Researcher: The target is CML18, a probable calcium-binding protein from Arabidopsis thaliana. Its site is mostly helical, mixing nonpolar and charged residues.

The target sequence: MSCDGGKPAPAKLGDEQLAELREIFRSFDQNKDGSLTELELGSLLRSLGLKPSQDQLDTLIQKADRNNNGLVEFSEFVALVEPDLVKCPYTDDQLKAIFRMFDRDGNGYITAAELAHSMAKLGHALTAEELTGMIKEADRDGDGCIDFQEFVQAITSAAFDNAWG

The starting 65-residue minibinder: SLKKIYLNFFKKKPGFTEKSEKEFLKMAENAKDFVAEFLDDGDDEELADLVAVAGFAFYFLFFLK

Modeller: Every structure and binding verdict here comes from prediction, not measurement. Each candidate alters the parent sequence, meaning the best design so far. Substituted residues are the binder's, and the partners they touch are the target's.

Researcher: What are arginine in place of Phe9, methionine in place of Lys13 and valine in place of Glu46 likely to do to binding?

Modeller: Likely nothing, so the parent stays. Position 9 gives up Trp164, while Met13 picks it up but loses lysine's hydrogen bond to Ala158. Val46 trades a salt bridge with Lys51 for packing around Ser47. These exchanges may cancel.

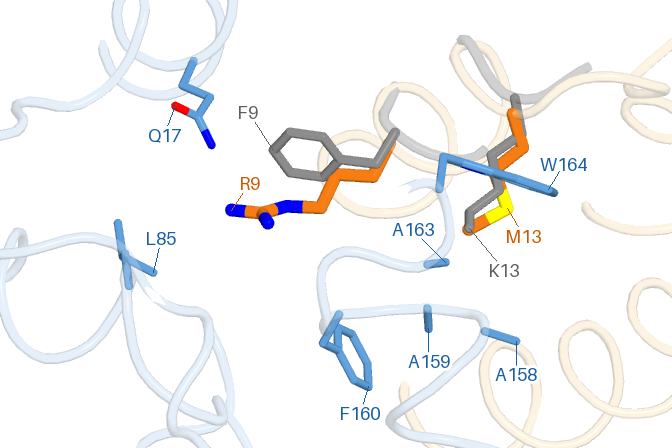
Arginine at 9 and methionine at 13 near Ala158 and Trp164, with old side chains gray, new ones orange and target residues blue. Throughout, dashed lines are the polar contacts of just the one model drawn; a bond that most other predictions lack is treated as absent in the text.

Researcher: With leucine in place of Glu23, phenylalanine in place of Met27 and tryptophan in place of Phe62, would binding suffer?

Modeller: No, it is predicted to hold steady, and the parent stays. The pose shifts. Leu23 replaces a hydrogen bond to His124 with packing, Phe27 reaches beyond Leu122 to Met119 and His124, and Trp62 finds no new partners.

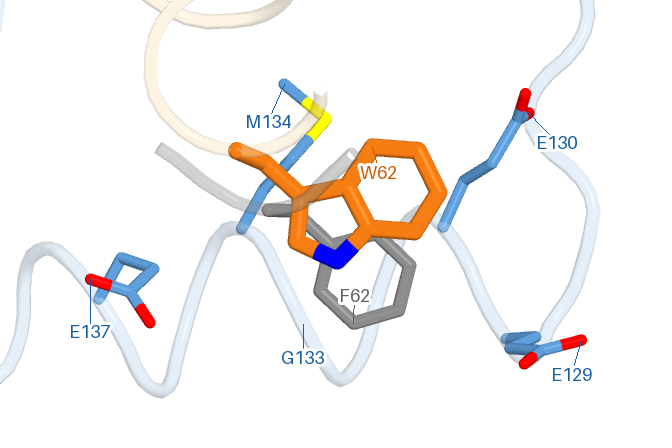
Tryptophan at 62 beside the target's Glu130, Gly133 and Met134.

Researcher: How does phenylalanine in place of Ile5, with methionine in place of Lys13 and valine in place of Phe63, stack up against the parent?

Modeller: Slightly ahead in predicted binding, so all three carry forward. In the first helix, position 5 leaves Leu48 for Leu13, Gln17, Leu21 and Leu85, a largely nonpolar patch that plausibly suits a ring. Met13 only grazes Ala158, and Val63 loses His124. No substitution's share is isolated.

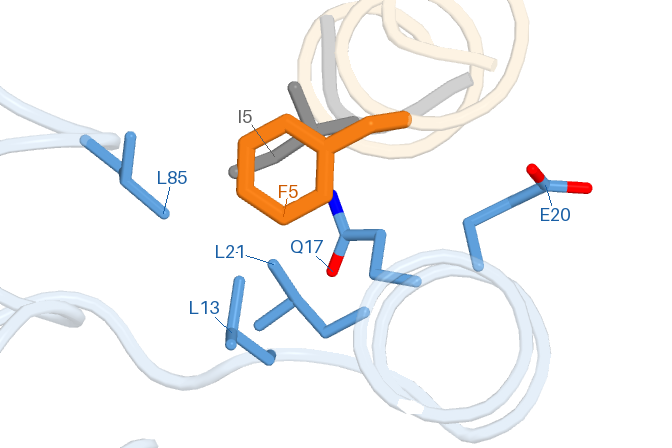
Phenylalanine at 5 among the target's Leu13, Leu21 and Leu85.

Researcher: What should I expect from tyrosine in place of Met13, alanine in place of Phe38 and tryptophan in place of Val51?

Modeller: Weaker predicted binding, so none is kept. Tyr13 gains hydrogen bonds to the target backbone and Trp51 adds Phe102 and Ser118, but Ala38 loses Arg100 and nearly loses Met101. The pose shifts, perhaps because bulk is redistributed around Met101.

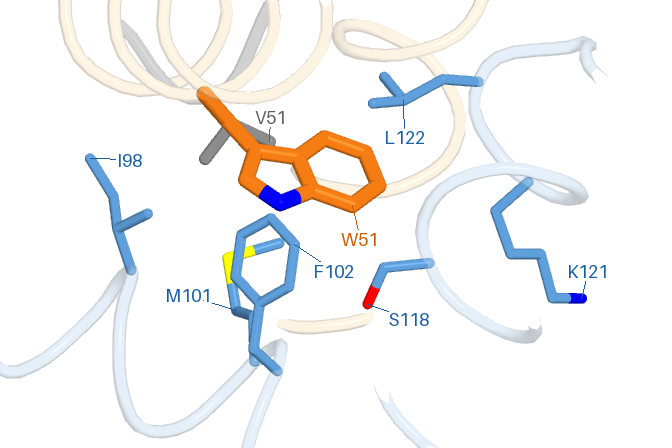
Tryptophan at 51 near the target's Ile98, Met101 and Phe102.

Researcher: Would binding suffer with lysine in place of Ser1, valine in place of Leu47 and phenylalanine in place of Leu61?

Modeller: Yes, it is predicted to, and the parent stays. The old residues touch Glu20, Ala97 and Ala158, respectively. This candidate cannot be placed reliably on the target, so contacts cannot explain the decline.

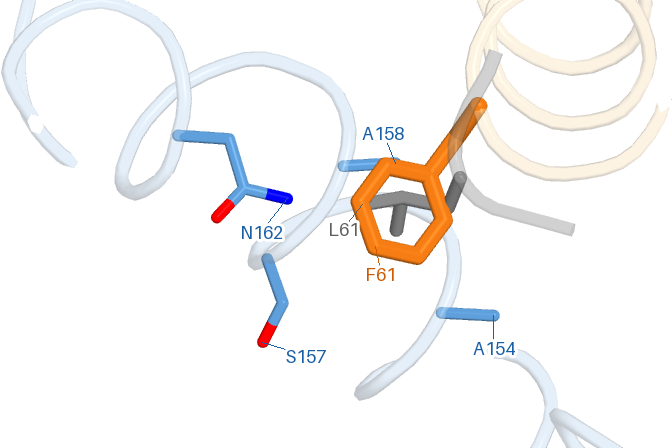
Phenylalanine at 61 with the target's Ala154, Ser157 and Ala158.

Researcher: How does threonine in place of Glu46, with tryptophan in place of Leu47 and methionine in place of Leu61, compare?

Modeller: Roughly level in predicted binding, and not adopted. Trp47 extends from Ala97 to Gln94, Ile98 and Met101, and Met61 adds Ala159, while Thr46 only brushes Ser47. There seems to be room for a large ring at 47.

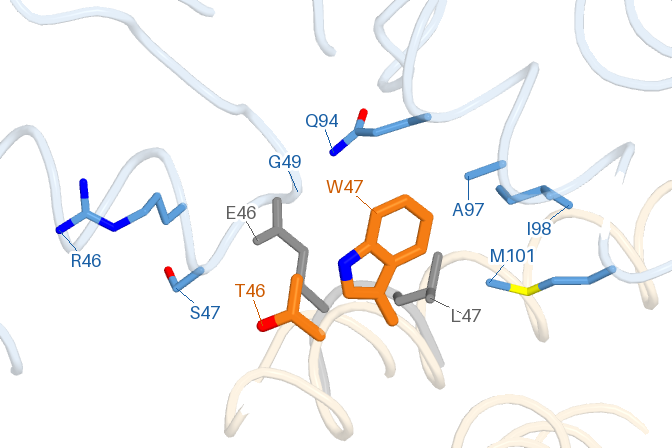
Tryptophan at 47 and threonine at 46 with the target's Ser47, Ala97 and Met101.

Researcher: What are tyrosine in place of Phe9, alanine in place of Glu23 and valine in place of Met27 likely to do?

Modeller: Likely nothing to binding, so the parent remains. Tyr9 hydrogen-bonds to Trp164, Ala23 bonds to His124 through its own backbone, and Val27 keeps Leu122. Losses elsewhere, including the bond from binder Lys26 to target Gly123, may offset the gains.

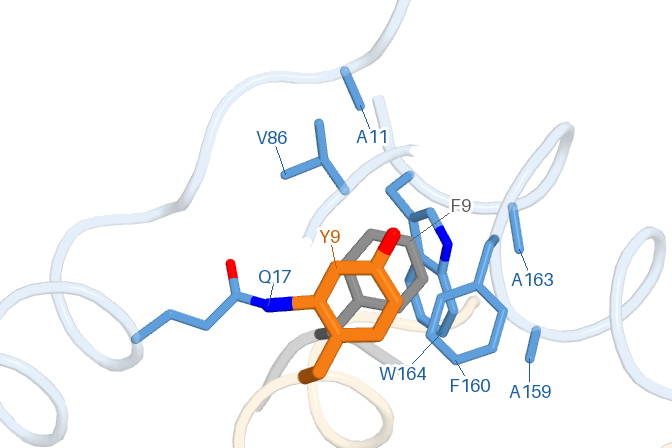
Tyrosine at 9 near the target's Gln17, Phe160 and Trp164.

Researcher: Would phenylalanine in place of Leu47, arginine in place of Leu61 and tyrosine in place of Phe62 hurt binding?

Modeller: No, predicted binding actually improves, and this becomes the parent sequence. All three sit in the third helix. Phe47 adds Ile98 and Met101 to Ala97, Arg61 moves from Ala158 to Ala154, and Tyr62 keeps Met134 while shifting toward Glu130 and Gly133. Covering more nonpolar surface at 47 may help, but tryptophan covers it too without an overall gain, so credit belongs to the set.

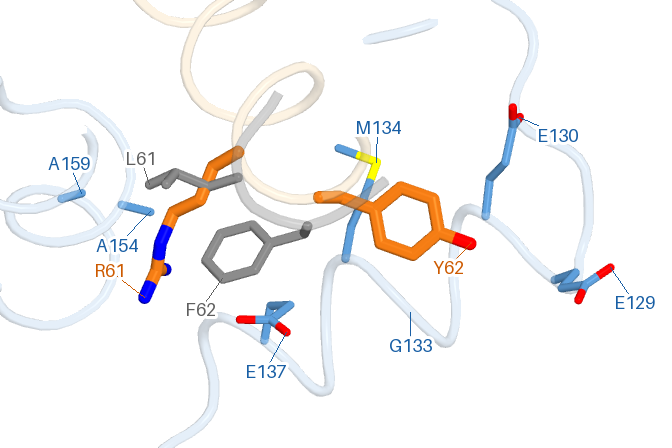
Tyrosine at 62 and arginine at 61 near the target's Glu130, Met134 and Ala154.

Researcher: How does arginine in place of Phe9, with leucine in place of Glu23 and serine in place of Ala57, stack up?

Modeller: Slightly ahead in modelled binding, and all three carry forward. Where Phe9 rests against Gln17, Arg9 also hydrogen-bonds to the backbones of Leu85, Val86 and Ala159. Its long side chain ends in several donors suited to carbonyl oxygens. Leu23 keeps His124 without the hydrogen bond, and Ser57 keeps Ile155. Arg9 hardly engages in the first candidate, so any benefit probably depends on its surroundings.

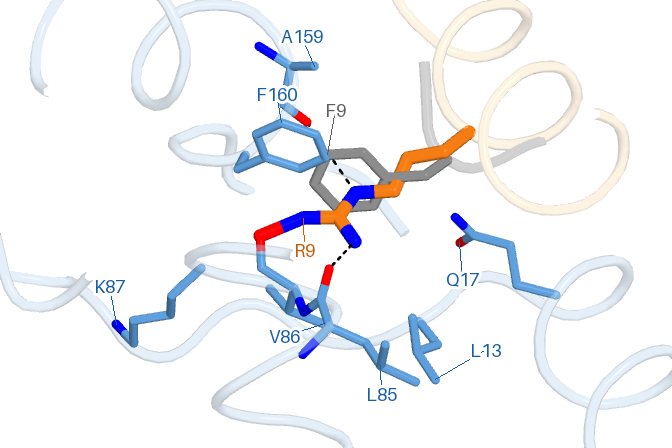
Arginine at 9 beside the target's Leu85, Val86 and Ala159.

Researcher: What is the likely effect of aspartate in place of Glu37, glutamate in place of Asp43 and valine in place of Glu46?

Modeller: No change in binding is expected, and the parent stays. Asp37 preserves the salt bridge with Lys121, loop position 43 still has no lasting partner, and Val46 settles against Ser47.

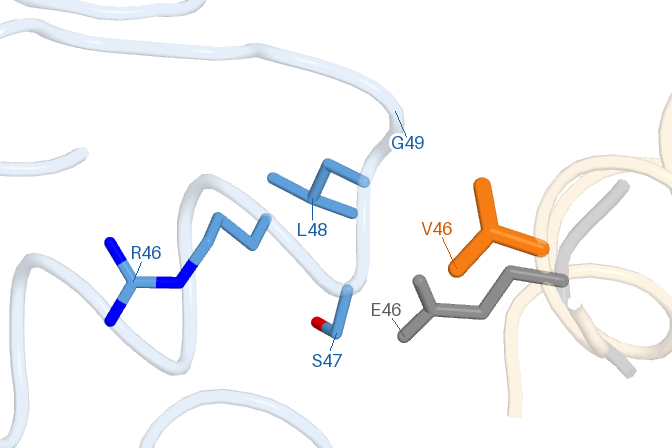
Valine at 46 near the target's Arg46, Ser47 and Gly49.

Researcher: Would binding suffer with arginine in place of Lys4, valine in place of Phe38 and glutamate in place of Gly42?

Modeller: No, it is predicted to hold steady, leaving the parent unchanged. Arg4 meets Glu20 more fully, and Glu42 stays off the interface. Val38 loses Arg100 but retains Met101, suggesting that the ring is dispensable.

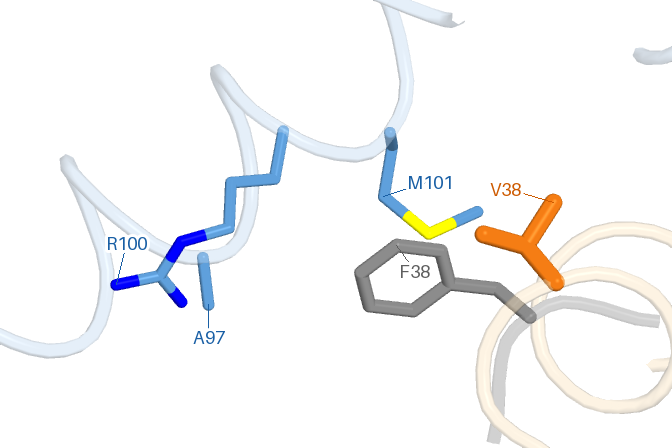
Valine at 38 beside the target's Arg100 and Met101.

Researcher: Where does leucine in place of Arg9, with valine in place of Phe38 and phenylalanine in place of Tyr62, stand?

Modeller: Roughly level in predicted binding, and not kept. Leu9 gives up the backbone hydrogen bonds but touches Trp164, which may compensate. Val38 holds Met101, and Phe62 turns toward Glu137 and Ala154 while keeping Met134.

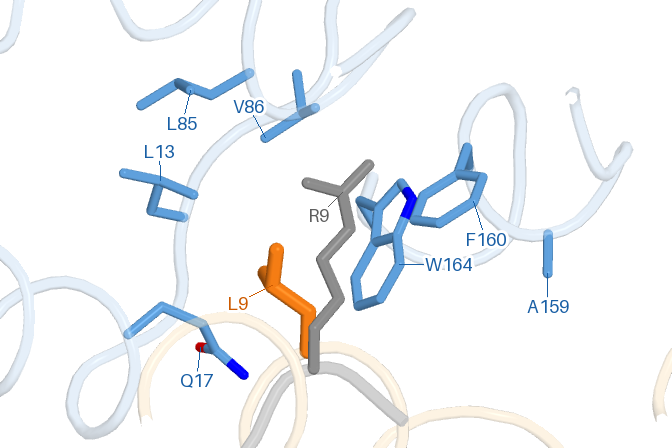
Leucine at 9 near the target's Gln17 and Trp164.

Researcher: What are asparagine in place of Lys12, tyrosine in place of Leu23 and glutamine in place of Phe47 likely to do to binding?

Modeller: Likely diminish it, so the parent stays. Asn12 loses Gly14, Tyr23 keeps His124, and Gln47 drops Ala97 and Ile98. A polar amide plausibly suits that nonpolar patch poorly, though its effect is not isolated.

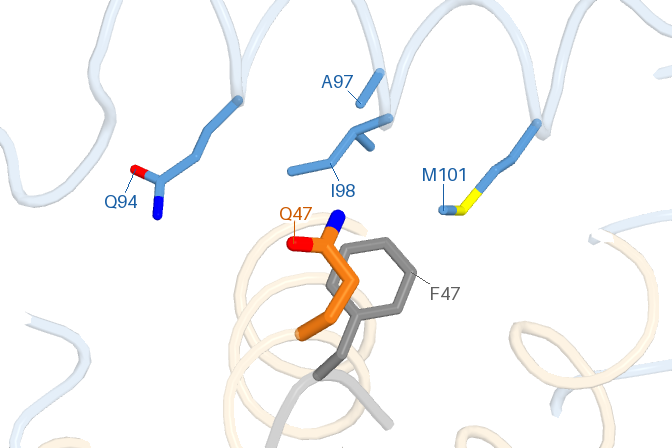
Glutamine at 47 with the target's Ala97, Ile98 and Met101.

Researcher: Would threonine in place of Lys12, tyrosine in place of Leu23 and tyrosine in place of Lys65 cost any binding?

Modeller: Yes, predicted binding suffers, and none is kept. Tyr65 exchanges the salt bridge with Glu137 for packing and a hydrogen bond with Trp164. The lost charge may matter, but this candidate, like the previous one, also loses Gly14 and sets Tyr23 against His124.

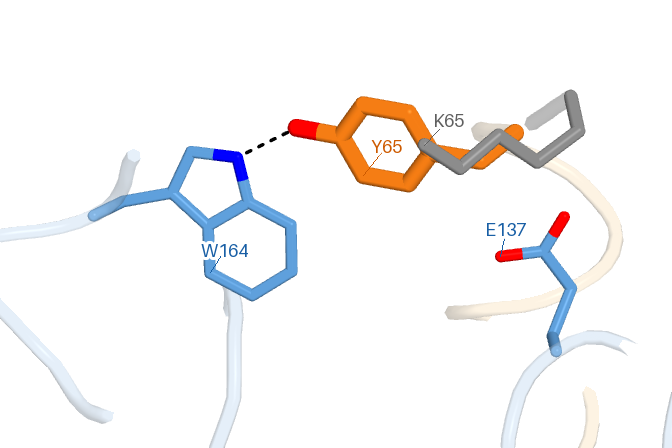
Tyrosine at 65 with the target's Glu137 and Trp164.

Researcher: How does tyrosine in place of Arg9, with valine in place of Phe38 and threonine in place of Glu46, compare?

Modeller: About level in computed binding, so the parent remains. Tyr9 keeps Gln17, Phe160 and the hydrogen bond to Ala159, perhaps enough to stand in for arginine. Val38 retains Met101, and position 46 stays peripheral.

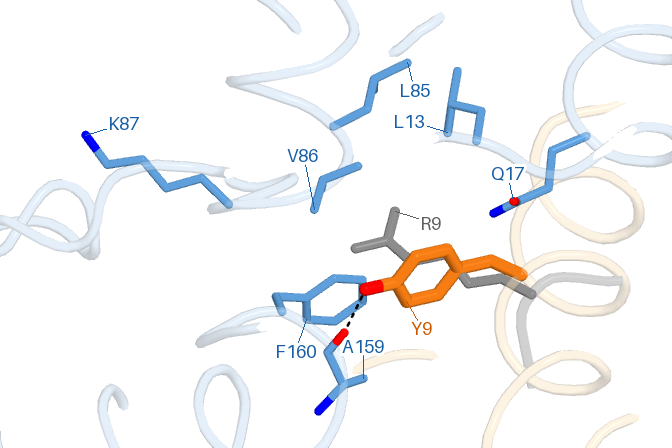
Tyrosine at 9 beside the target's Gln17, Ala159 and Phe160.

Researcher: What should histidine in place of Asn8, valine in place of Arg9 and leucine in place of Phe38 do to binding?

Modeller: Likely nothing, and the parent stays. Val9 trades arginine's contacts for Trp164, while His8 takes up Glu16 and Gln17, possibly making up the difference. Leu38 still covers Met101.

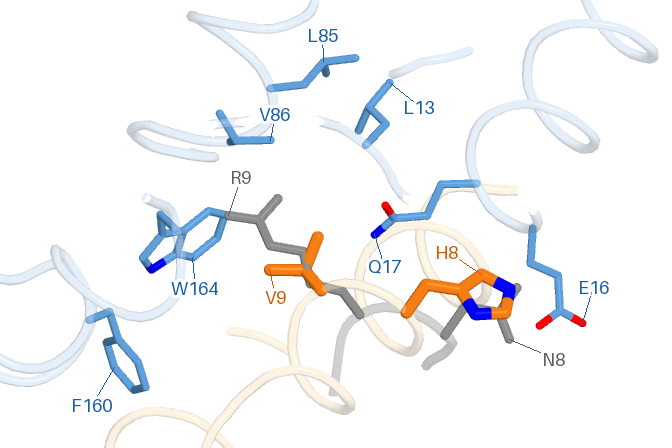
Valine at 9 and histidine at 8 near the target's Glu16, Gln17 and Trp164.

Researcher: Which design is best overall?

Modeller: The current parent, which differs from the start by Phe5, Arg9, Met13, Leu23, Phe47, Ser57, Arg61, Tyr62 and Val63. Its predicted binding is far better than the starting design's, with moderate confidence in the interface.

Its sequence: SLKKFYLNRFKKMPGFTEKSEKLFLKMAENAKDFVAEFLDDGDDEEFADLVAVAGFSFYFRYVLK

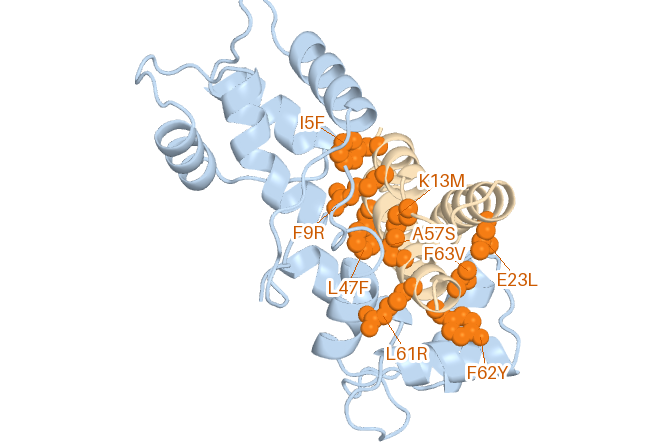
The final complex, with the target pale blue, the binder pale orange and side chains that differ from the start as orange spheres.

Researcher: What does this target want from a binder?

Modeller: The predictions favor nonpolar coverage, with Phe5 against the target's Leu13, Leu21 and Leu85, and a large hydrophobe at 47 across Ala97, Ile98 and Met101. The binder's Phe34, Phe58 and Tyr59 also pack broadly, though no candidate tests them. Position 38 accepts phenylalanine, leucine or valine against Met101, and 62 accepts several aromatics against Met134.

Around that core, the favored design pairs an acid at 37 with the target's Lys121, and Lys65 with its Glu137. Arg9 bonds to the target backbone, but positions 9 and 46 tolerate varied side chains.

The predictions disfavor candidates with valine or glutamine at 47, alanine at 38 alongside tryptophan at 51, or tyrosine at 23 alongside the loss of Lys12, whether or not Lys65 is kept. Each warning rests on substitutions made together, so none singles out one residue.